User: The target is Colicin D immunity protein domain-containing protein, from Nocardiaceae.

Target sequence: MTKHQISVEAMLSQYRELIEAFVQEEISADDFETNFIRIFTNDKSQMPGSEFIILENLFFDVGDYVSDPVLRDSPEDLSGEQLRERAAVTYSKLFGLE

Starting antibody Fv, numbered sequentially along each chain: VH: EVQLVESGGGLVQPGGSLRLSCAASGFDLSNRWMSWVRQAPGKGLEWVSVILGLDVTYYADSVKGRFTISRHNSKNTLYLQMNSLRAEDTAVYYCARRRRRLDVWGQGTTVTVSS VL: DIVMTQSPSFLSASVGDRVTITCRASQGDDKKLAWYQQKPGKAPKLLIYAADILQSGVPSRFSGSGSGTEFTLTISSLQPEDFATYYCQQAYHYPDLTFGQGTKLEIK

Modelled complex:
């Protein structure tokens, strides 16, 4: 692996278990939101590139997640299940080539 | 019926301080990412600050260390504390909902920094 | 830093005309772009997000297209109420967020 690939894998390793647990329904959308925001916003190993863009897109999907259905006022607001679908796509893009 | 209303603008001398407020109605401010955007007279839009989940905050370089974004969830109100004000901070200040697509805007409040 | 350049900076057109405004980003690789309309003395209003998705309540004569670094806002048949300044906004790389310099649309 190149030095770049090693750095990208170090970045991605911080997210793999969290995203997988959410996709597998082992944690709630509220728990995923809290932990993903914490990891992403404190991540000092972020590397520019396509993998970061994929993580960044999921980060912004978390910003569209609205836990209480009564408070959803836009067609772009995500339910917990819609967020899980977005996380599954993210997981496949980052980790699914095995 | 989603609405944002800014207040607290005014005339202030360079080096002074001002706190802007943004009252939200029709949605819960604590469940949304919120931004401040400003517009100098006759100029374009400039992003100033954002507050995310867990009250994580980011600022444009031009205001870092001088401005602080915050919110008071029980009052459903967003704040911008502006310290060490400079003439180039003169602008209409808007609060807006979200970050990448600002879907709700207030009418703005005017800040004038002049000797 | 991402630089957003709109063209033209000023546009003069007649009611009924088709108008096109272009926004170019110094870098970008997806549809992370929004368009705003601002009338004199008023706050901006979101028109288009994700490059081509129309915000609720925006007339269907507005449309967006593009991806990567080049994006277009189109008004298919200009109406008198469309006289305004238009801004694009892109946030390609967190935490960067910038607006284009604006395109002022005037009626001939």

Advisor: All structures and outcomes here are computed predictions, not laboratory measurements.

User: VH Arg32 forms salt bridges with target Asp73 and Asp77 and hydrogen-bonds to the Leu71 backbone. After VH p.Arg32Tyr, does the antibody bind more or less avidly?

Advisor: Far less avidly, the prediction suggests. No reliable bound arrangement emerges, so new contacts are unknown. Neutral tyrosine probably cannot replace a positive charge between two aspartates. Arg32 stays.

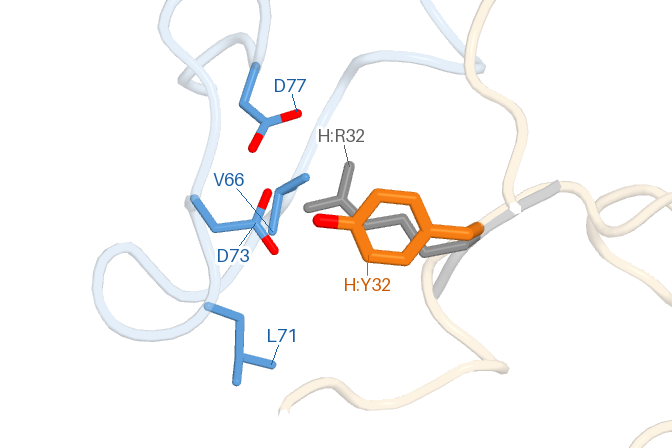
VH p.Arg32Tyr overlaid on the earlier pose, with the old side chain gray, the new one orange, and target Leu71, Asp73 and Asp77 blue. These views use one predicted model apiece and draw its polar contacts as dashes; the text follows the consensus of the predictions, so the two can differ.

User: VL Asp29 has no consistent target contact. Is binding worse or better with VL p.Asp29Val?

Advisor: Much worse, as modelled, so Asp29 stays. The antibody cannot be placed with confidence, and the aspartate's contacts do not explain why.

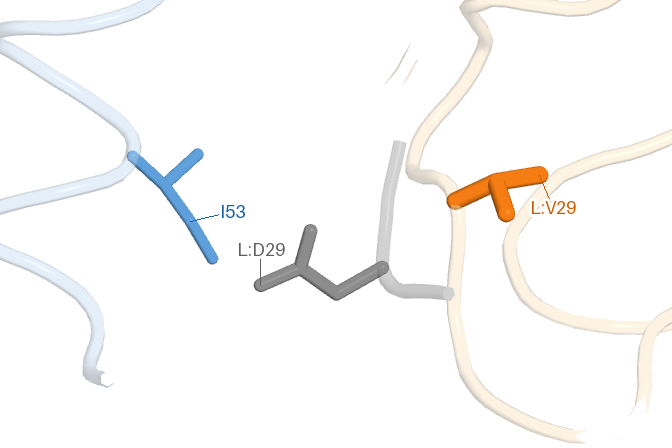
VL p.Asp29Val overlaid on the earlier pose, with target Ile53.

User: At that same position, will VL p.Asp29Leu let the antibody engage the target more strongly?

Advisor: No, far less strongly in the prediction, again without a dependable complex. Both hydrophobic replacements fare badly, so this loop may need a polar or charged residue here. Asp29 remains.

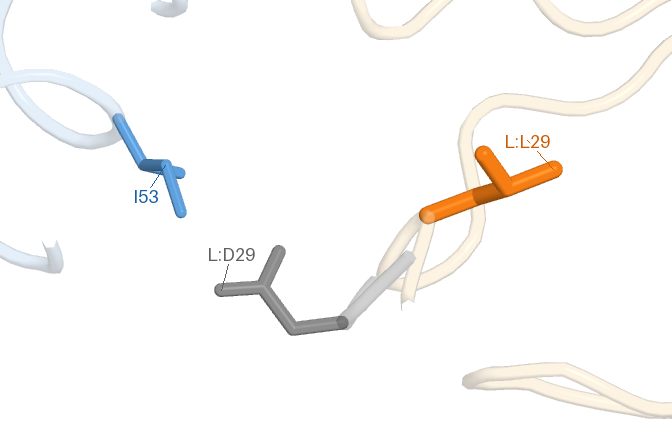
VL p.Asp29Leu overlaid on the earlier pose, with target Ile53.

User: Would VH p.Arg32His, replacing the arginine that bridges target Asp73 and Asp77, be a gain or a loss for binding?

Advisor: A large predicted loss, leaving the binding geometry uncertain. Histidine is shorter and mostly uncharged at neutral pH, so it probably cannot sustain those bridges. The change is dropped.

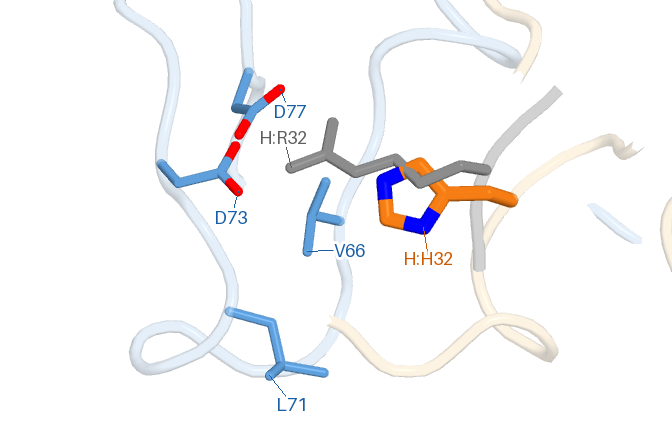
VH p.Arg32His with target Leu71, Asp73 and Asp77.

User: VH Asp103 only grazes target Ser74. Should VH p.Asp103Thr be considered a downgrade from the best design so far?

Advisor: Yes, a predicted downgrade. Thr103 makes no lasting target contact. Elsewhere, VH Tyr58 gains a hydrogen bond to the backbone of target Thr41, and VL Tyr94 rests against that threonine, but these additions do not explain a loss. Asp103, which stays, may help shape its arginine-rich loop.

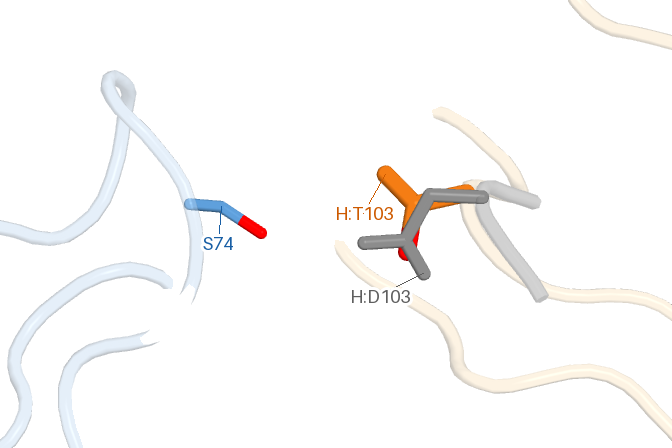
VH p.Asp103Thr with target Ser74.

User: Does VH p.Arg32Lys, at the position contacting target Leu71, Asp73 and Asp77, enhance binding?

Advisor: No, it reduces predicted binding, though less severely than tyrosine or histidine. Lysine keeps the Asp77 bridge but loses the Asp73 bridge and the Leu71 backbone bond. Charge seems to do part of the job, while arginine's broad, forked tip reaches several partners at once. Arg32 stays.

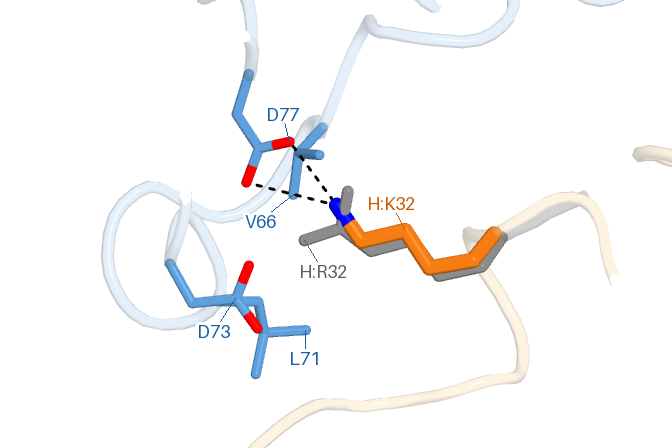
VH p.Arg32Lys with target Leu71, Asp73 and Asp77.

User: VH Arg97 also forms a salt bridge with target Asp73. After VH p.Arg97Leu, is binding more or less avid?

Advisor: Much less avid, by the computation, with no trustworthy placement on the target. Leucine probably deprives this acidic loop of a needed countercharge. The starting sequence remains the best design so far.

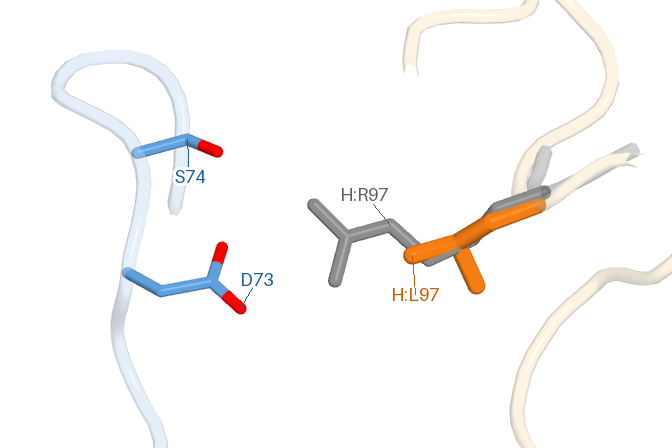
VH p.Arg97Leu overlaid on the earlier pose, with target Asp73 and Ser74.

User: VH Arg100 lies against target Phe60. Is binding worse or better with VH p.Arg100Thr?

Advisor: Neither; predicted binding is about the same. Threonine still meets Phe60, which trades contact with VH Trp33 for VL Lys32. VH Arg98 gains a hydrogen bond to target Ser74, and VL Asp29 touches target Ile53. Packing here apparently does not require a charge, although those shifts may compensate. Arg100 is retained.

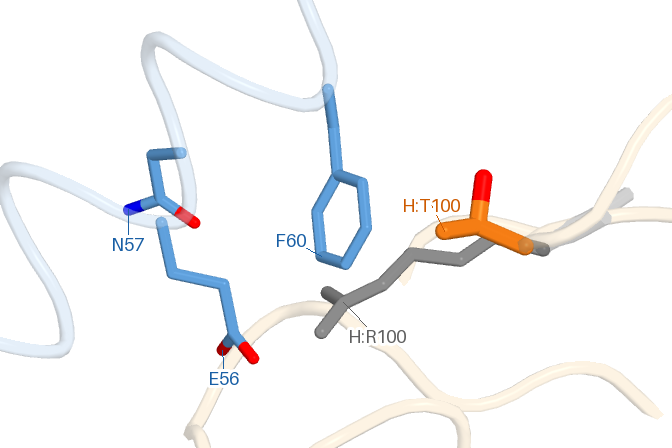
VH p.Arg100Thr with target Glu56, Asn57 and Phe60.

User: VH Gly53 just brushes target Ile37. Will VH p.Gly53Lys let the antibody engage more strongly?

Advisor: Yes, more strongly, as modelled. Lysine forms a salt bridge with target Glu33 and hydrogen-bonds to the backbone of Val62 and Tyr65. Its long side chain likely helps by carrying an amino group to oxygens that glycine cannot reach. This becomes the best design so far.

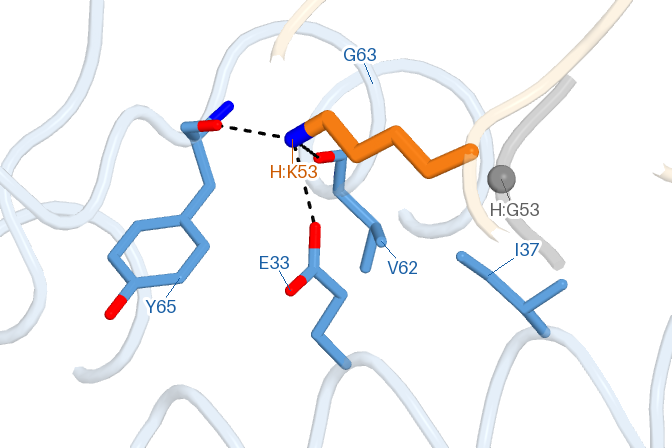
VH p.Gly53Lys with target Glu33, Ile37, Val62 and Tyr65.

User: In that design, VH Arg98 makes salt bridges with target Asp64 and Asp77. Would VH p.Arg98Thr be a gain or a loss?

Advisor: A computed loss. Threonine has no persistent target contact, and a new hydrogen bond from VL Tyr49 to target Glu76 apparently cannot make up for the missing charge pairs. Arg98 stays.

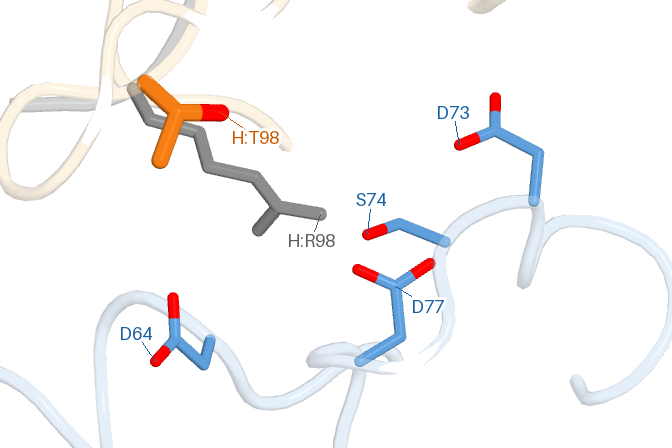
VH p.Arg98Thr with target Asp64, Asp73, Ser74 and Asp77.

User: VH Arg32 still holds target Asp73, Asp77 and the Leu71 backbone. Is VH p.Arg32Leu a downgrade from the best design so far?

Advisor: Yes, a steep predicted downgrade, with no convincing bound structure. Leucine's side chain offers neither charge nor hydrogen bonds, which probably makes it a poor partner for this acidic patch. Arg32 is kept.

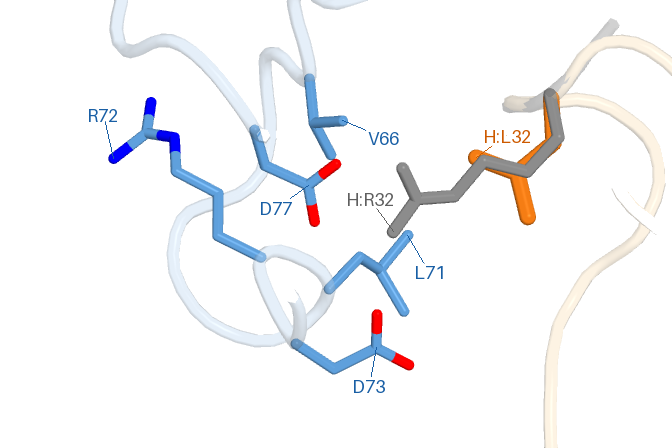
VH p.Arg32Leu with target Leu71, Asp73 and Asp77.

User: VL Tyr94 sits against target Phe40 and Phe59, and its backbone hydrogen-bonds to Glu56. Does VL p.Tyr94Phe enhance binding?

Advisor: Yes, it enhances modelled binding. Phenylalanine keeps the backbone bond and now nestles against target Glu56, Phe59 and Phe60, while VH Arg100 loses a salt bridge to target Asp61. Removing the hydroxyl may let the ring settle better on this largely hydrophobic surface. The change is carried forward alongside VH Lys53.

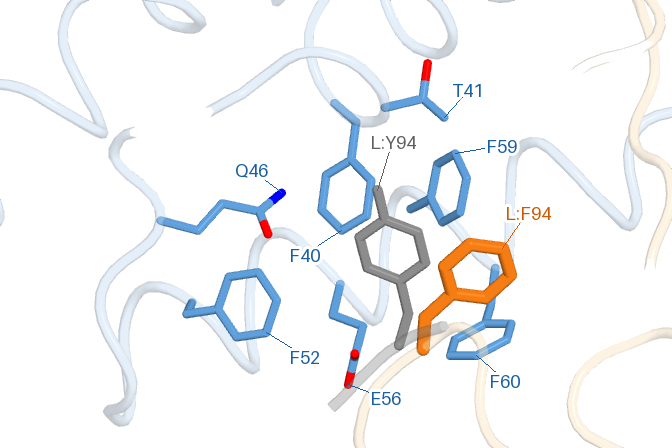
VL p.Tyr94Phe with target Phe40, Glu56, Phe59 and Phe60.

User: VH Arg101 forms a salt bridge with target Glu76. After VH p.Arg101His, does the antibody bind more or less avidly?

Advisor: More avidly, the prediction suggests. Histidine hydrogen-bonds to Glu76 instead. That exchange alone does not explain the gain, though a smaller, mostly neutral residue may ease repulsion among the neighboring arginines. His101 joins the best design so far.

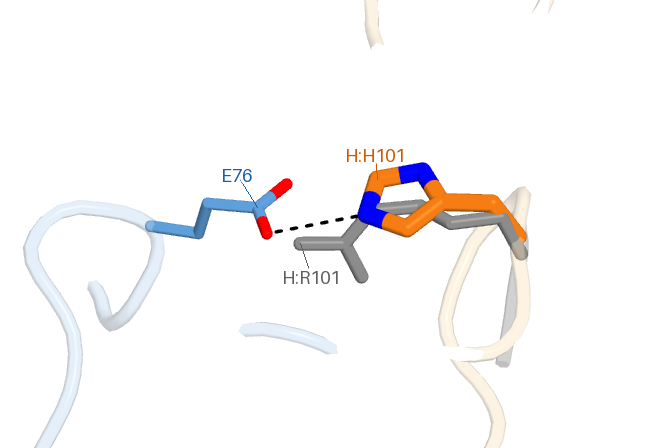
VH p.Arg101His with target Glu76.

User: VL Phe94 contacts target Glu56, Phe59 and Phe60. Is binding worse or better with VL p.Phe94Leu?

Advisor: Neither; computed binding is essentially unchanged. Leucine keeps the backbone bond to Glu56 and touches both phenylalanines. VL His93 takes over the packing against Glu56 and hydrogen-bonds to it, while VL Lys32 gains a hydrogen bond to target Asn57. Hydrophobic bulk seems to matter more here than aromaticity. Phe94 stays.

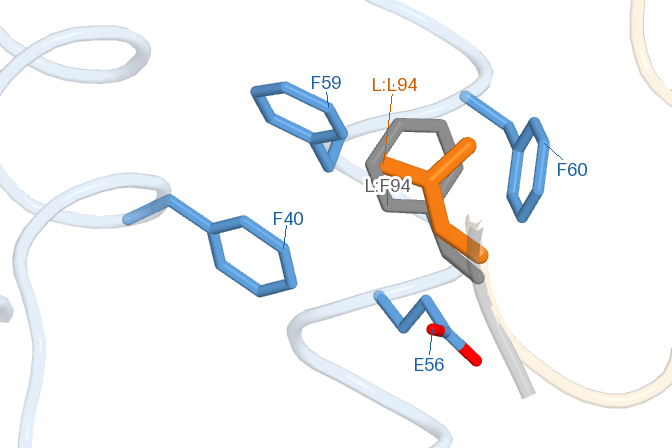
VL p.Phe94Leu with target Phe40, Glu56, Phe59 and Phe60.

User: VH Leu54 rests on target Thr34 and Ile37. Will VH p.Leu54Tyr let the antibody engage more strongly?

Advisor: No, about as strongly in the prediction. Tyrosine keeps those contacts, leans on target Glu33 and hydrogen-bonds to Glu33 and Thr34. However, VH Lys53 loses its bond to the target Val62 backbone, so the effects may cancel. Leu54 stays.

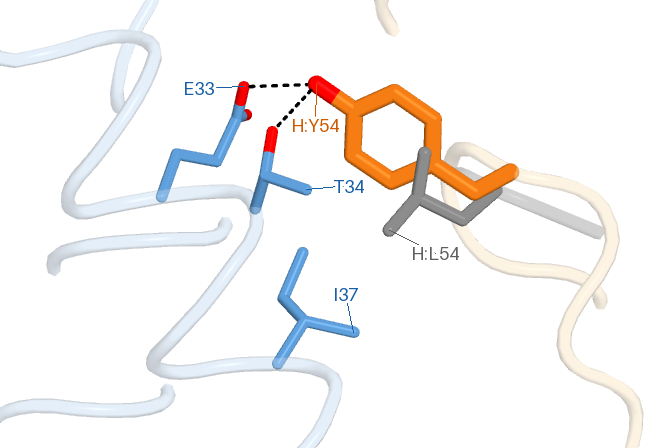
VH p.Leu54Tyr with target Glu33, Thr34 and Ile37.

User: Which design is best overall?

Advisor: The one carrying VH p.Gly53Lys + VH p.Arg101His + VL p.Tyr94Phe. It is predicted to bind far better than the start, with a confidently modelled interface.

Its sequence: VH: EVQLVESGGGLVQPGGSLRLSCAASGFDLSNRWMSWVRQAPGKGLEWVSVILKLDVTYYADSVKGRFTISRHNSKNTLYLQMNSLRAEDTAVYYCARRRRHLDVWGQGTTVTVSS VL: DIVMTQSPSFLSASVGDRVTITCRASQGDDKKLAWYQQKPGKAPKLLIYAADILQSGVPSRFSGSGSGTEFTLTISSLQPEDFATYYCQQAYHFPDLTFGQGTKLEIK

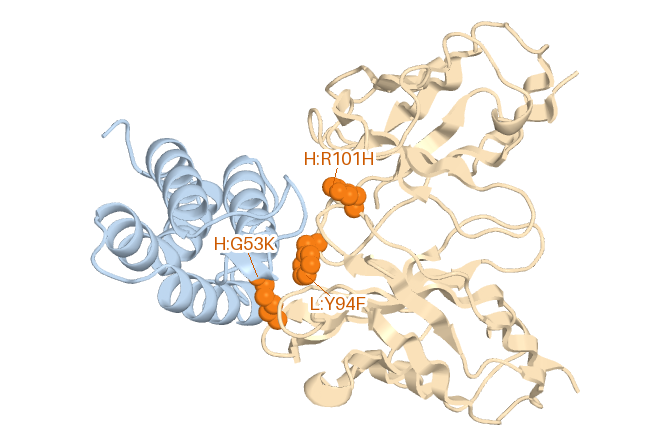
The whole final complex, with the target pale blue, the antibody pale orange, and VH Lys53, VH His101 and VL Phe94 as orange spheres.

User: What does this target want from a binder?

Advisor: The predictions favor well-placed positive charges facing the target's acidic loop. VH Arg32, spanning target Asp73, Asp77 and the Leu71 backbone, outperforms every replacement tried, and VH Arg97 supplies another bridge to Asp73. VH 98 also prefers arginine to threonine, although in the final complex it is VH Arg99, never varied, that bridges target Asp64, Glu76 and Asp77. Lysine at VH 53 adds an anchor at target Glu33. More charge is not always favored, since histidine beats arginine at VH 101, opposite target Glu76.

On the target's helices, the predictions favor hydrophobic side chains. Phenylalanine or leucine at VL 94 covers target Phe59 and Phe60 alongside the unvaried VH Trp33, and leucine or tyrosine at VH 54 covers target Thr34 and Ile37.

They argue against replacing the arginines at VH 32, 97 and 98, putting valine or leucine at VL 29, or putting threonine at VH 103. The aspartates at those last two positions show that a residue can matter while making little contact with the target.